Biochemist: The target is the SpnB-like Rossmann fold domain-containing protein from Actinoplanes sp. DH11, and the binder is an antibody Fv with a heavy chain (HC) and a light chain (LC), each numbered sequentially from its own first residue.
Target sequence: LYEVQLLPAAAVEPIGDVDLVEVGGDPDVHVATSVVLARLQEALLTDRRLVVVTRGEDLALAAVRGLVRSAQSEHPGRFVLVDT
Starting binder: VH: EVQLVESGPALVKPTQTLTLTCSFSGFSLDTSAYELSWIRQPPGKALEWLALIDAAPGVKYITYSSSLKTRLTISKDTSKSQVVLTMTNMDPVDTATYYCARNIFGYGGMISFYDLWGRGTLVTVSS VL: QPVLTQPPSASGTPGQRVTISCSGSSSNMEKTYISWYQQVPGTAPKLLIYGNNKRPSGVPDRFSGSKSATSASLAISGLQSEDEADYYCAARDRSSGDRVVFGGGTKLTVL

Structure prediction before any mutation:
């Protein structure tokens, strides 16, 4: 099991508030990716950062992690992925 | 039939914790980003948004009113089709009708609106 | 965070056209879609307009909405006595604080 510790608030200097979305429990892949995509898109309309926490190892969660990593590459500093 | 039904106590004493339940039925969470919100309205006053929660199973996304967030907790049990709001340290100024409402939230939230409201439940905080 | 300002009251006579304004206090209004709700006294709010100018099924076409960069407007043509109600605008605020903001409401009186 991978455990990633969230950065301390001082190490992540947010300009605005931080939002959190957690995904776990054996989700339907289409539901999970659609919801996370909507949250990533909304965060880009704001100065808020979004932390995405995935809990588990199934394919839906791997898809969510891939989506978030793609978003991180496109928008540096806007998203944090925590894989647990 | 698509509906939202609020339940909880009609009368609460000051300092007590209010617990409200929203039971929802008749709609699927499979393709749309729905959020459920609690919204209150003191008698004769404006609507005030309190909190929202993503309704999708396996997803936890929650936001709270900034002025009330230390007093609010929102949670869900999607197997029971229920969303629960708790509000601590009730005060007479919290007397209001409390509504549960469904928000349709599409791609990136560009269009967001409440298409379904419960009938509301009046909560009176005694003095 | 943005505040949505509405006039506290409005009035008209049957058959007239009435408009109700909803103005934002920040430039975020440009990026926001407005919805409007009708609340007949003693009842829950009902969706009237979404996406600035769209009517859901069952809302008469005498209700219309429009939006500019900093304000939105609800128009009611052919005013009828049953239009006497409170009207609220709302927006999703993404900049900070409260995610959803309602206007203060406008009490419409039909004379």
């Amino acid at each position: 099991l991978y455990e990633v510790q969230l950065l301390p608030a001082a190490a992540v200097e947010p300009i605005g508030d931080v939002d959190l979305v957690e995904v776990g429990g054996d989700p339907d892949v289409h539901v999970a990716t659609s919801v996370v995509l909507a949250r990533l898109q909304e965060a880009l309309l704001t100065d808020r950062r979004l932390v995405v926490v995935t809990r588990g190892e199934d394919l839906a969660l791997a898809a969510v992690r891939g989506l978030v990593r793609s978003a991180q590459s496109e928008h540096p500093g806007r998203f944090v992925l925590v894989d647990t | 039939e698509v509906q939202l039904v609020e339940s909880g106590p009609a009368l609460v004493k000051p300092t007590q914790t209010l617990t409200l339940t929203c039971s929802f039925s008749g709609f699927s969470l499979d393709t749309s980003a729905y959020e459920l919100s609690w919204i209150r309205q003191p008698p004769g006053k404006a609507l005030e948004w309190l909190a929202l929660i993503d309704a999708a199973p396996g997803v936890k996304y929650i936001t709270y009113s900034s002025s009330l967030k230390t007093r609010l907790t929102i949670s869900k049990d999607t197997s029971k089709s229920q969303v629960v709001l708790t509000m601590t340290n009730m005060d007479p100024v919290d007397t209001a009708t409390y509504y549960c409402a469904r928000n349709i939230f599409g791609y990136g939230g560009m269009i967001s609106f409440y298409d379904l409201w419960g009938r509301g439940t009046l909560v009176t905080v005694s003095s | 965070q943005p505040v949505l300002t509405q006039p506290p009251s409005a009035s008209g006579t049957p058959g007239q056209r009435v408009t109700i304004s909803c103005s934002g206090s920040s430039s975020n209004m440009e990026k926001t879609y407005i919805s409007w709700y009708q609340q007949v006294p003693g009842t829950a709010p009902k969706l009237l307009i979404y996406g600035n100018n769209k009517r859901p099924s069952g809302v008469p076409d005498r209700f219309s909405g429009s939006k500019s960069a900093t304000s939105a407007s609800l128009a009611i043509s052919g005013l009828q006595s049953e239009d006497e109600a409170d009207y609220y605008c709302a927006a999703r605020d993404r900049s900070s604080g409260d995610r959803v903001v309602f206007g203060g409401g406008t009490k419409l009186t039909v004379l």

Structural biologist: Everything here, structures and outcomes alike, is computed by models; no experiment has tested any of it.

Biochemist: The first mutant carries HC N103R in CDR-H3, a neutral polar side chain traded for a long, positively charged one. How does it do?

Structural biologist: It ranks lower than the starting design, which stays the reference. HC Asn103 has no steady contact with the target. Arg103 does find one, a salt bridge with target Glu42, but it also sits close to target Arg39, another positive charge. That repulsion may offset the new pairing. Nearby, HC Asp54 now packs against Arg39 and HC Thr63 hydrogen-bonds to target Asp19, yet the modelled interaction still gets weaker overall.

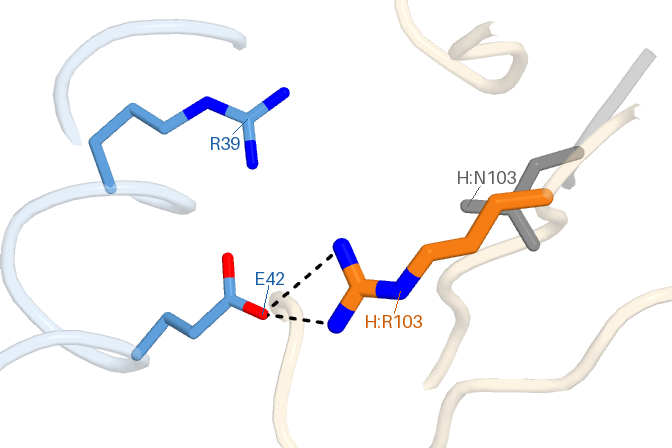
Close-up of HC N103R, with the old side chain in gray, the new one in orange, and target Arg39 and Glu42 in blue. In every panel, a dashed line is a polar contact in that particular model; the discussion ignores those that don't recur across predictions.

Biochemist: Next is HC D54Y in CDR-H2, which replaces a small acid with a large aromatic.

Structural biologist: The modelled interaction gets much weaker, so the reference is unchanged. In the reference, HC Asp54 forms a salt bridge with target Arg39. Tyr54 packs on target Val35 instead, and the charge pairing is gone. LC Arg99 also loses its salt bridge with target Asp19. Some contacts appear elsewhere, including a salt bridge from HC Lys60 to target Glu22, but they don't make up the difference. The likely reason is that a neutral tyrosine cannot balance the charge on Arg39.

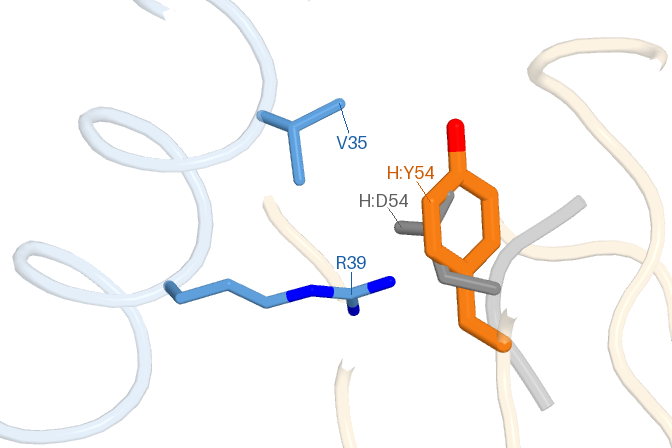
Close-up of HC D54Y, with target Val35 and Arg39 drawn.

Biochemist: Then HC A33V in CDR-H1, a modest increase in greasy bulk.

Structural biologist: This mutant ranks higher and becomes the reference. HC Ala33 makes no steady contact with the target, whereas Val33 packs on target Val35. The simplest inference is that the larger nonpolar side chain gives Val35 a nonpolar partner that alanine is too small to provide.

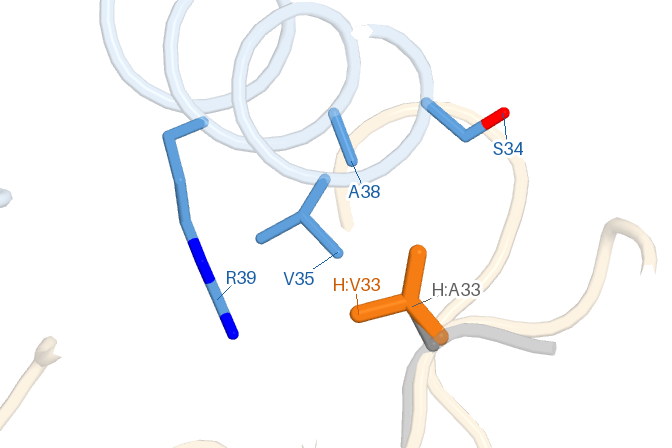
Close-up of HC A33V, with target Ser34, Val35, Ala38 and Arg39 drawn.

Biochemist: Now four swaps together: HC E35D in CDR-H1, HC V59I in CDR-H2, HC I111P in CDR-H3 and LC G97S in CDR-L3.

Structural biologist: The modelled interaction gets stronger, and all four swaps are carried into the new reference. HC Asp35 keeps the salt bridge with target Arg39 that Glu35 had, though it no longer packs on that residue. HC Ile59 still packs on target Val35 and now reaches Val23 too. HC position 111 has no steady contact before or after, and LC Ser97 only grazes target Asp19 and Arg48. Meanwhile LC Arg94 changes partners, leaving target Glu42 for a salt bridge and a backbone-to-backbone hydrogen bond with target Asp47, while LC Arg92 loses its salt bridge with Glu42. Extra nonpolar contact from Ile59 may help, but the swaps come as a set, so none can be credited alone.

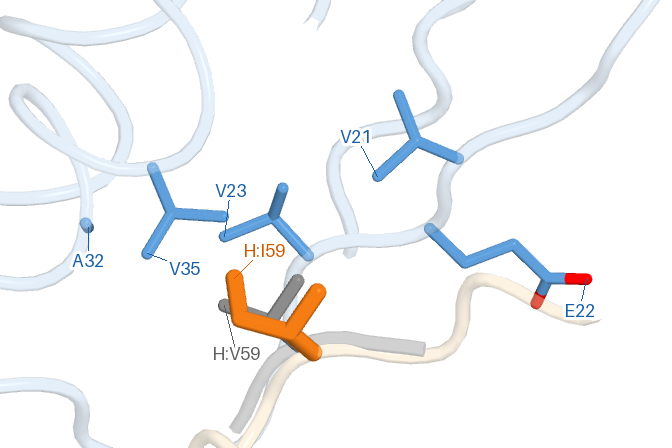
Close-up of HC V59I, with target Val21, Glu22, Val23, Ala32 and Val35 drawn.

Biochemist: What about LC I34V in CDR-L1, which trims a nonpolar side chain slightly?

Structural biologist: It ranks higher, so Val34 joins the reference. Neither Ile34 nor Val34 has a steady contact with the target. The one listed change is at LC Arg94, whose side chain gains a hydrogen bond to the backbone of target Thr46. Whether that accounts for the improvement is unclear from the contacts.

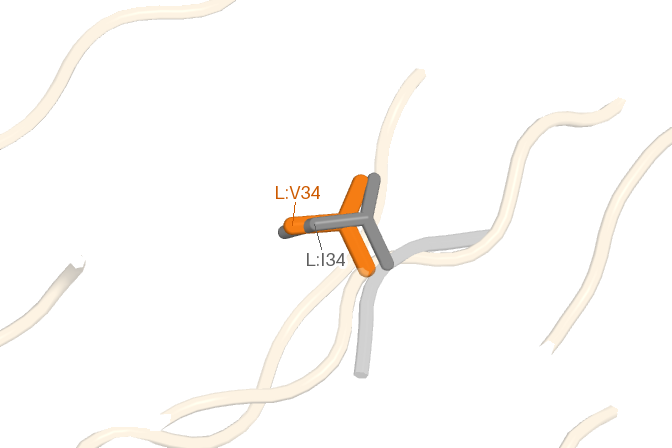
Close-up of LC I34V; no target residue is close enough to be drawn.

Biochemist: Another set of four: HC G106I in CDR-H3, LC K31G and LC Y33H in CDR-L1, and LC R99L in CDR-L3.

Structural biologist: This mutant ranks far lower, and the reference stands. LC Arg99 has a salt bridge with target Glu42 in the reference; Leu99 merely grazes that residue. LC Tyr33 packs on target Leu45, but His33 has no steady contact. HC Gly106 lightly touches target Ala38 and Gln41, and Ile106 doesn't hold even that. LC position 31 brushes Leu45 either way. LC Arg92 and Arg94 lose polar contacts as well, while HC Tyr107 gains some with target Ser34 and Leu37. Losing a positive charge opposite Glu42 is a plausible part of the problem, but the set doesn't isolate it.

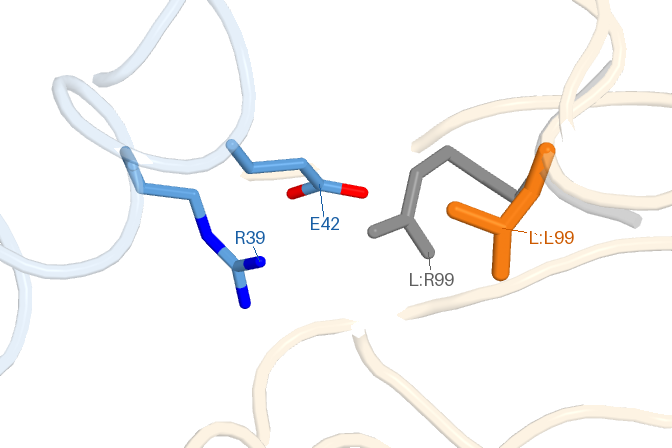
Close-up of LC R99L, with target Arg39 and Glu42 drawn.

Biochemist: LC M29I in CDR-L1 is next, one nonpolar side chain for another.

Structural biologist: The modelled interaction gets weaker, so Met29 stays. Neither side chain has a steady contact with the target. Elsewhere, LC Arg94 now packs on target Leu45, while the backbone of LC Ser95 loses its hydrogen bond to target Arg48. That loss may matter, but the contacts don't show how position 29 would cause it.

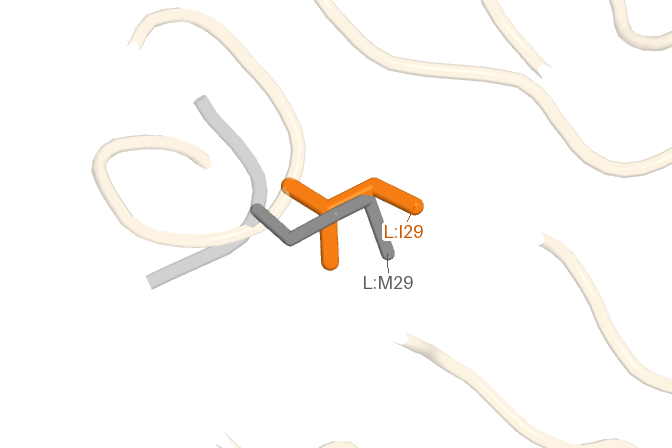
Close-up of LC M29I; no target residue is close enough to be drawn.

Biochemist: Four more at once: HC I59N and HC Y61F in CDR-H2, HC G106L in CDR-H3 and LC R94V in CDR-L3.

Structural biologist: It ranks far lower, and the reference is kept. The model doesn't settle on a trustworthy binding arrangement, so the new side chains' contacts can't be read. What is at stake is clearer. HC Ile59 packs on target Val23 and Val35, HC Tyr61 on target Val21 and Arg39, and LC Arg94 has its salt bridge with target Asp47 along with contacts to Thr46. Asn59 puts a polar group against valines, and Val94 cannot pair with an acid. Either could hurt, but the swaps can't be separated.

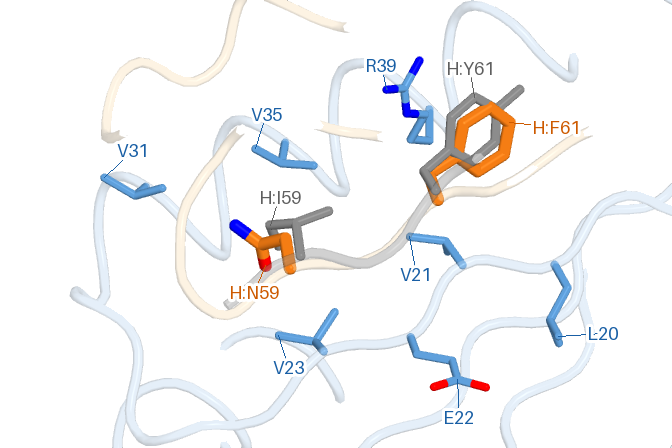
Close-up of HC Y61F and HC I59N, with target Leu20, Val21, Glu22, Val23, Val31, Val35 and Arg39 drawn.

Biochemist: Now HC D30R in CDR-H1 with HC D54L, HC I59F and HC Y61W in CDR-H2.

Structural biologist: The modelled interaction gets much weaker, and the reference doesn't change. Yet the bigger side chains do touch more of the target: Phe59 adds Val31 and Ala32 to the valines Ile59 already covers, and Trp61 adds Asp19 and Leu50 to Tyr61's contacts. HC position 30 barely meets target Val31 with either residue. HC Leu54, however, only grazes target Val35 and Arg39, so Asp54's salt bridge is lost. LC Arg94 and Ser95 lose contacts too. The missing charge pair fits what D54Y shows alone, though the other swaps may contribute.

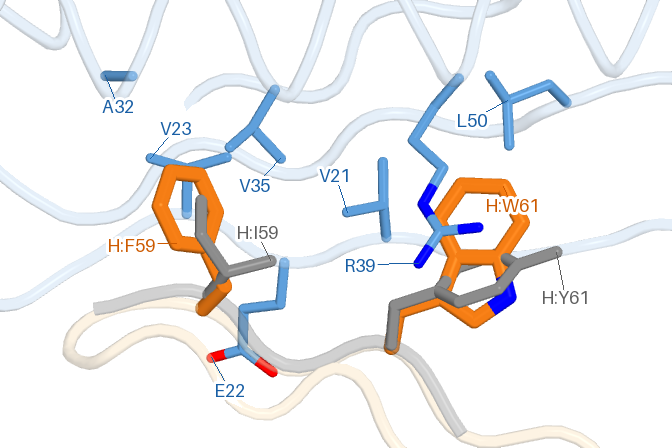
Close-up of HC I59F and HC Y61W, with target Val21, Glu22, Val23, Ala32, Val35, Arg39 and Leu50 drawn.

Biochemist: HC N103R returns, this time paired with HC L29Y in CDR-H1.

Structural biologist: The pair ranks higher and becomes the reference. HC Leu29 only brushes target Val31; Tyr29 packs on Val31 and Val35, and its backbone hydrogen-bonds to target His30. Arg103 again forms a salt bridge with target Glu42 and again lies near Arg39. On the light chain, Arg99 now pairs with target Asp19, Arg92 gives up its own salt bridge there and packs on Leu45, and Arg94 loses its hydrogen bond to the backbone of Thr46. N103R alone ranked lower in the starting design, so its effect may depend on its surroundings. The pair doesn't reveal which swap helps.

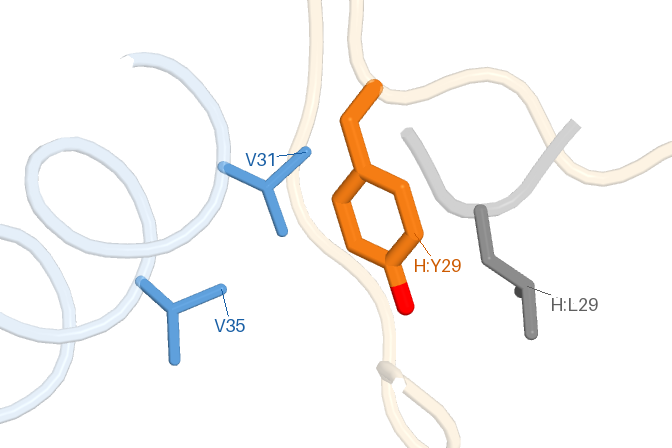
Close-up of HC L29Y, with the old binder laid onto the new pose and target Val31 and Val35 drawn.

Biochemist: LC R99K in CDR-L3 keeps the positive charge but changes the side chain.

Structural biologist: It ranks about level with the reference, so Arg99 is retained. Arg99 has a salt bridge with target Asp19; Lys99 pairs with target Glu42 instead, close to Arg39. LC Arg92 loses its packing on Leu45. Both versions supply a positive charge to an acidic neighbor, which may be why little changes.

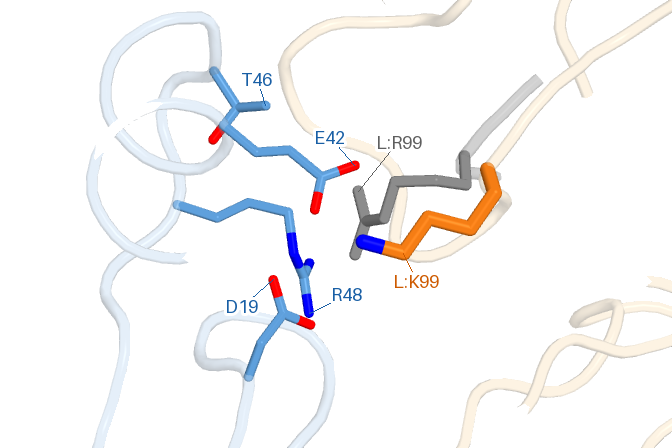
Close-up of LC R99K, with target Asp19, Glu42, Thr46 and Arg48 drawn.

Biochemist: Next, HC D54Y and HC G58I in CDR-H2, with LC S95D and LC S97Y in CDR-L3.

Structural biologist: This mutant ranks far lower, leaving the reference in place. Again there is no reliable pose from which to read new contacts. In the reference, HC Asp54 pairs with target Arg39, HC Gly58 shares a backbone-to-backbone hydrogen bond with target Gly24, and the backbone of LC Ser95 hydrogen-bonds to target Arg48. LC Ser97 just grazes Arg48. D54Y is already harmful alone in the starting design, so it is a likely contributor; isoleucine's bulk at position 58 may be another.

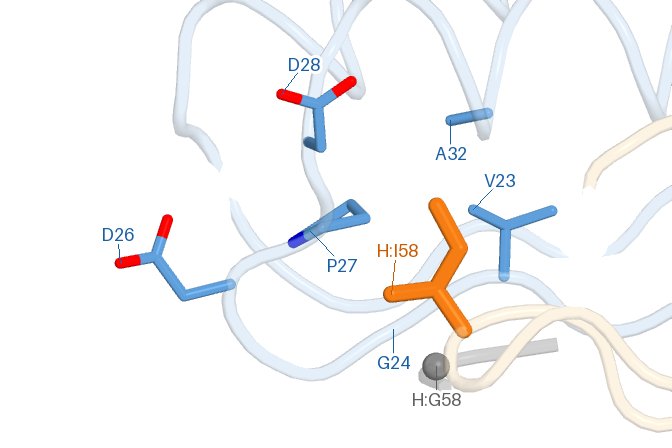
Close-up of HC G58I, with the variant laid onto the earlier design's pose and target Val23, Gly24, Asp26, Pro27, Asp28 and Ala32 drawn.

Biochemist: And HC D30I in CDR-H1, acid to nonpolar?

Structural biologist: No real change in rank, so Asp30 remains. Both Asp30 and Ile30 make only slight contact with target His30. A side chain so lightly engaged probably has little influence here.

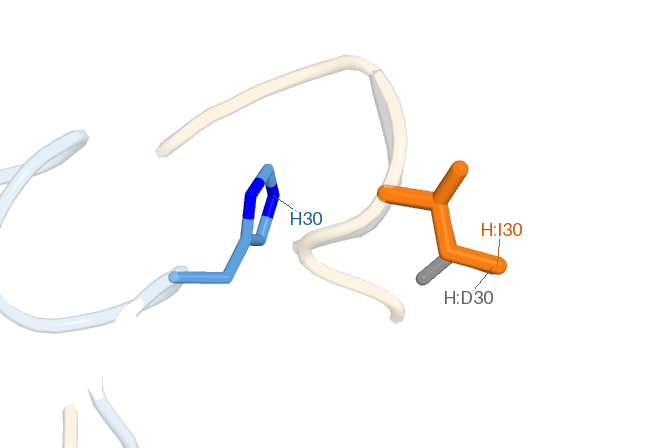
Close-up of HC D30I, with target His30 drawn.

Biochemist: HC Y29K in CDR-H1 replaces the aromatic with a flexible positive charge.

Structural biologist: The modelled interaction is about as strong as before, and the reference keeps Tyr29. That is notable, because Lys29 has no steady contact: the packing on target Val31 and Val35 and the backbone hydrogen bond to His30 all vanish, as does LC Arg92's packing on Leu45. Tyr29's contacts therefore seem dispensable in the prediction, and the contacts don't explain why.

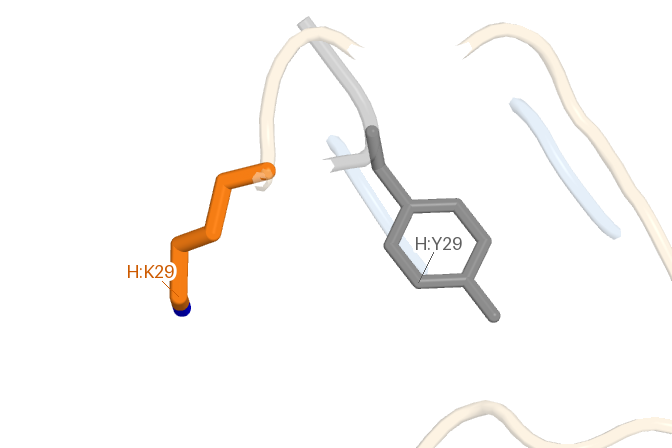
Close-up of HC Y29K, with the old binder laid onto the new pose; no target residue is close enough to be drawn.

Biochemist: Lastly, HC Y29L and HC Y34V in CDR-H1, HC D54P in CDR-H2 and HC I104V in CDR-H3.

Structural biologist: It ranks far lower, so the reference holds. Leu29 loses Tyr29's contacts, but Y29K loses them too at little cost. HC positions 34 and 104 have no steady contact before or after. HC Pro54 only grazes target Arg39, where Asp54 has a salt bridge. New contacts from HC Tyr61 to Glu42 and HC Pro111 to Leu45 don't compensate. The lost charge pair is the likeliest culprit, though the combination leaves that unproven.

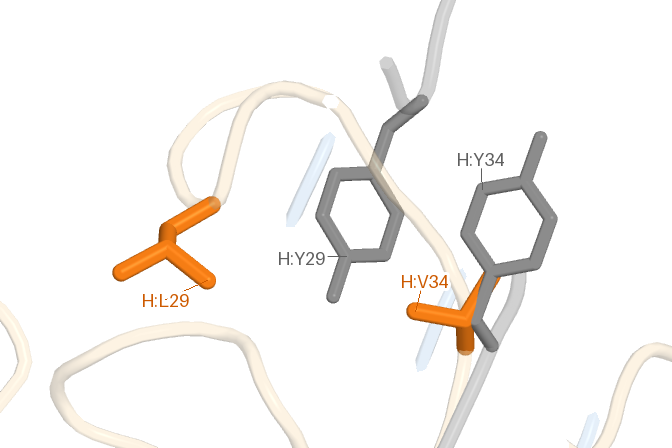
Close-up of HC Y29L and HC Y34V, with the old binder laid onto the new pose; no target residue is close enough to be drawn.

Biochemist: Which design finishes on top?

Structural biologist: The mutant with HC L29Y and N103R, built on the earlier gains. It also carries HC A33V, E35D, V59I and I111P, plus LC I34V and G97S, and it ranks far higher than the starting design.
Final binder: VH: EVQLVESGPALVKPTQTLTLTCSFSGFSYDTSVYDLSWIRQPPGKALEWLALIDAAPGIKYITYSSSLKTRLTISKDTSKSQVVLTMTNMDPVDTATYYCARRIFGYGGMPSFYDLWGRGTLVTVSS VL: QPVLTQPPSASGTPGQRVTISCSGSSSNMEKTYVSWYQQVPGTAPKLLIYGNNKRPSGVPDRFSGSKSATSASLAISGLQSEDEADYYCAARDRSSSDRVVFGGGTKLTVL

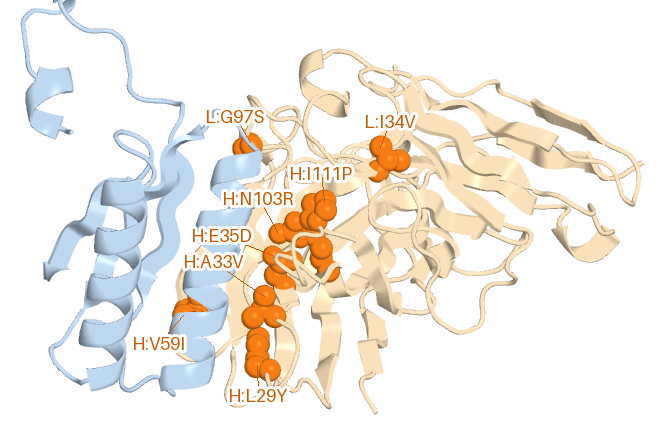
The whole final complex, with the target in pale blue, the binder in pale orange, and the side chains that differ from the start as orange spheres.

Biochemist: So what does this target want from a binder?

Structural biologist: The predictions favor an acid at HC 54 above all, facing target Arg39. D54Y fails badly alone, and every set that removes Asp54 ranks far lower. HC Asp35 offers Arg39 a second acidic partner. Around target Val23 and Val35, they favor medium-sized nonpolar side chains: valine at HC 33, which helps alone, and isoleucine at HC 59, whose benefit comes only within a set. Larger aromatics at 59 and 61 add contact without rescuing a mutant that lacks Asp54.

Biochemist: And the light chain?

Structural biologist: There, positive charge suits target Asp19, Glu42 and Asp47. Arginine or lysine serves at LC 99, while replacing Arg99 or Arg94 with a nonpolar residue appears only in sets that rank far lower. HC Arg103 can also pair with Glu42, but its value seems to depend on context, since Arg39 is close by. It seems prudent to keep glycine at HC 58 and 106, although bulkier residues there are tried only in combination. HC 29 and 30 look tolerant of single swaps. Finally, LC 29 and 34 show that a residue with no steady target contact can still shift the predicted rank, so contact alone is an incomplete guide.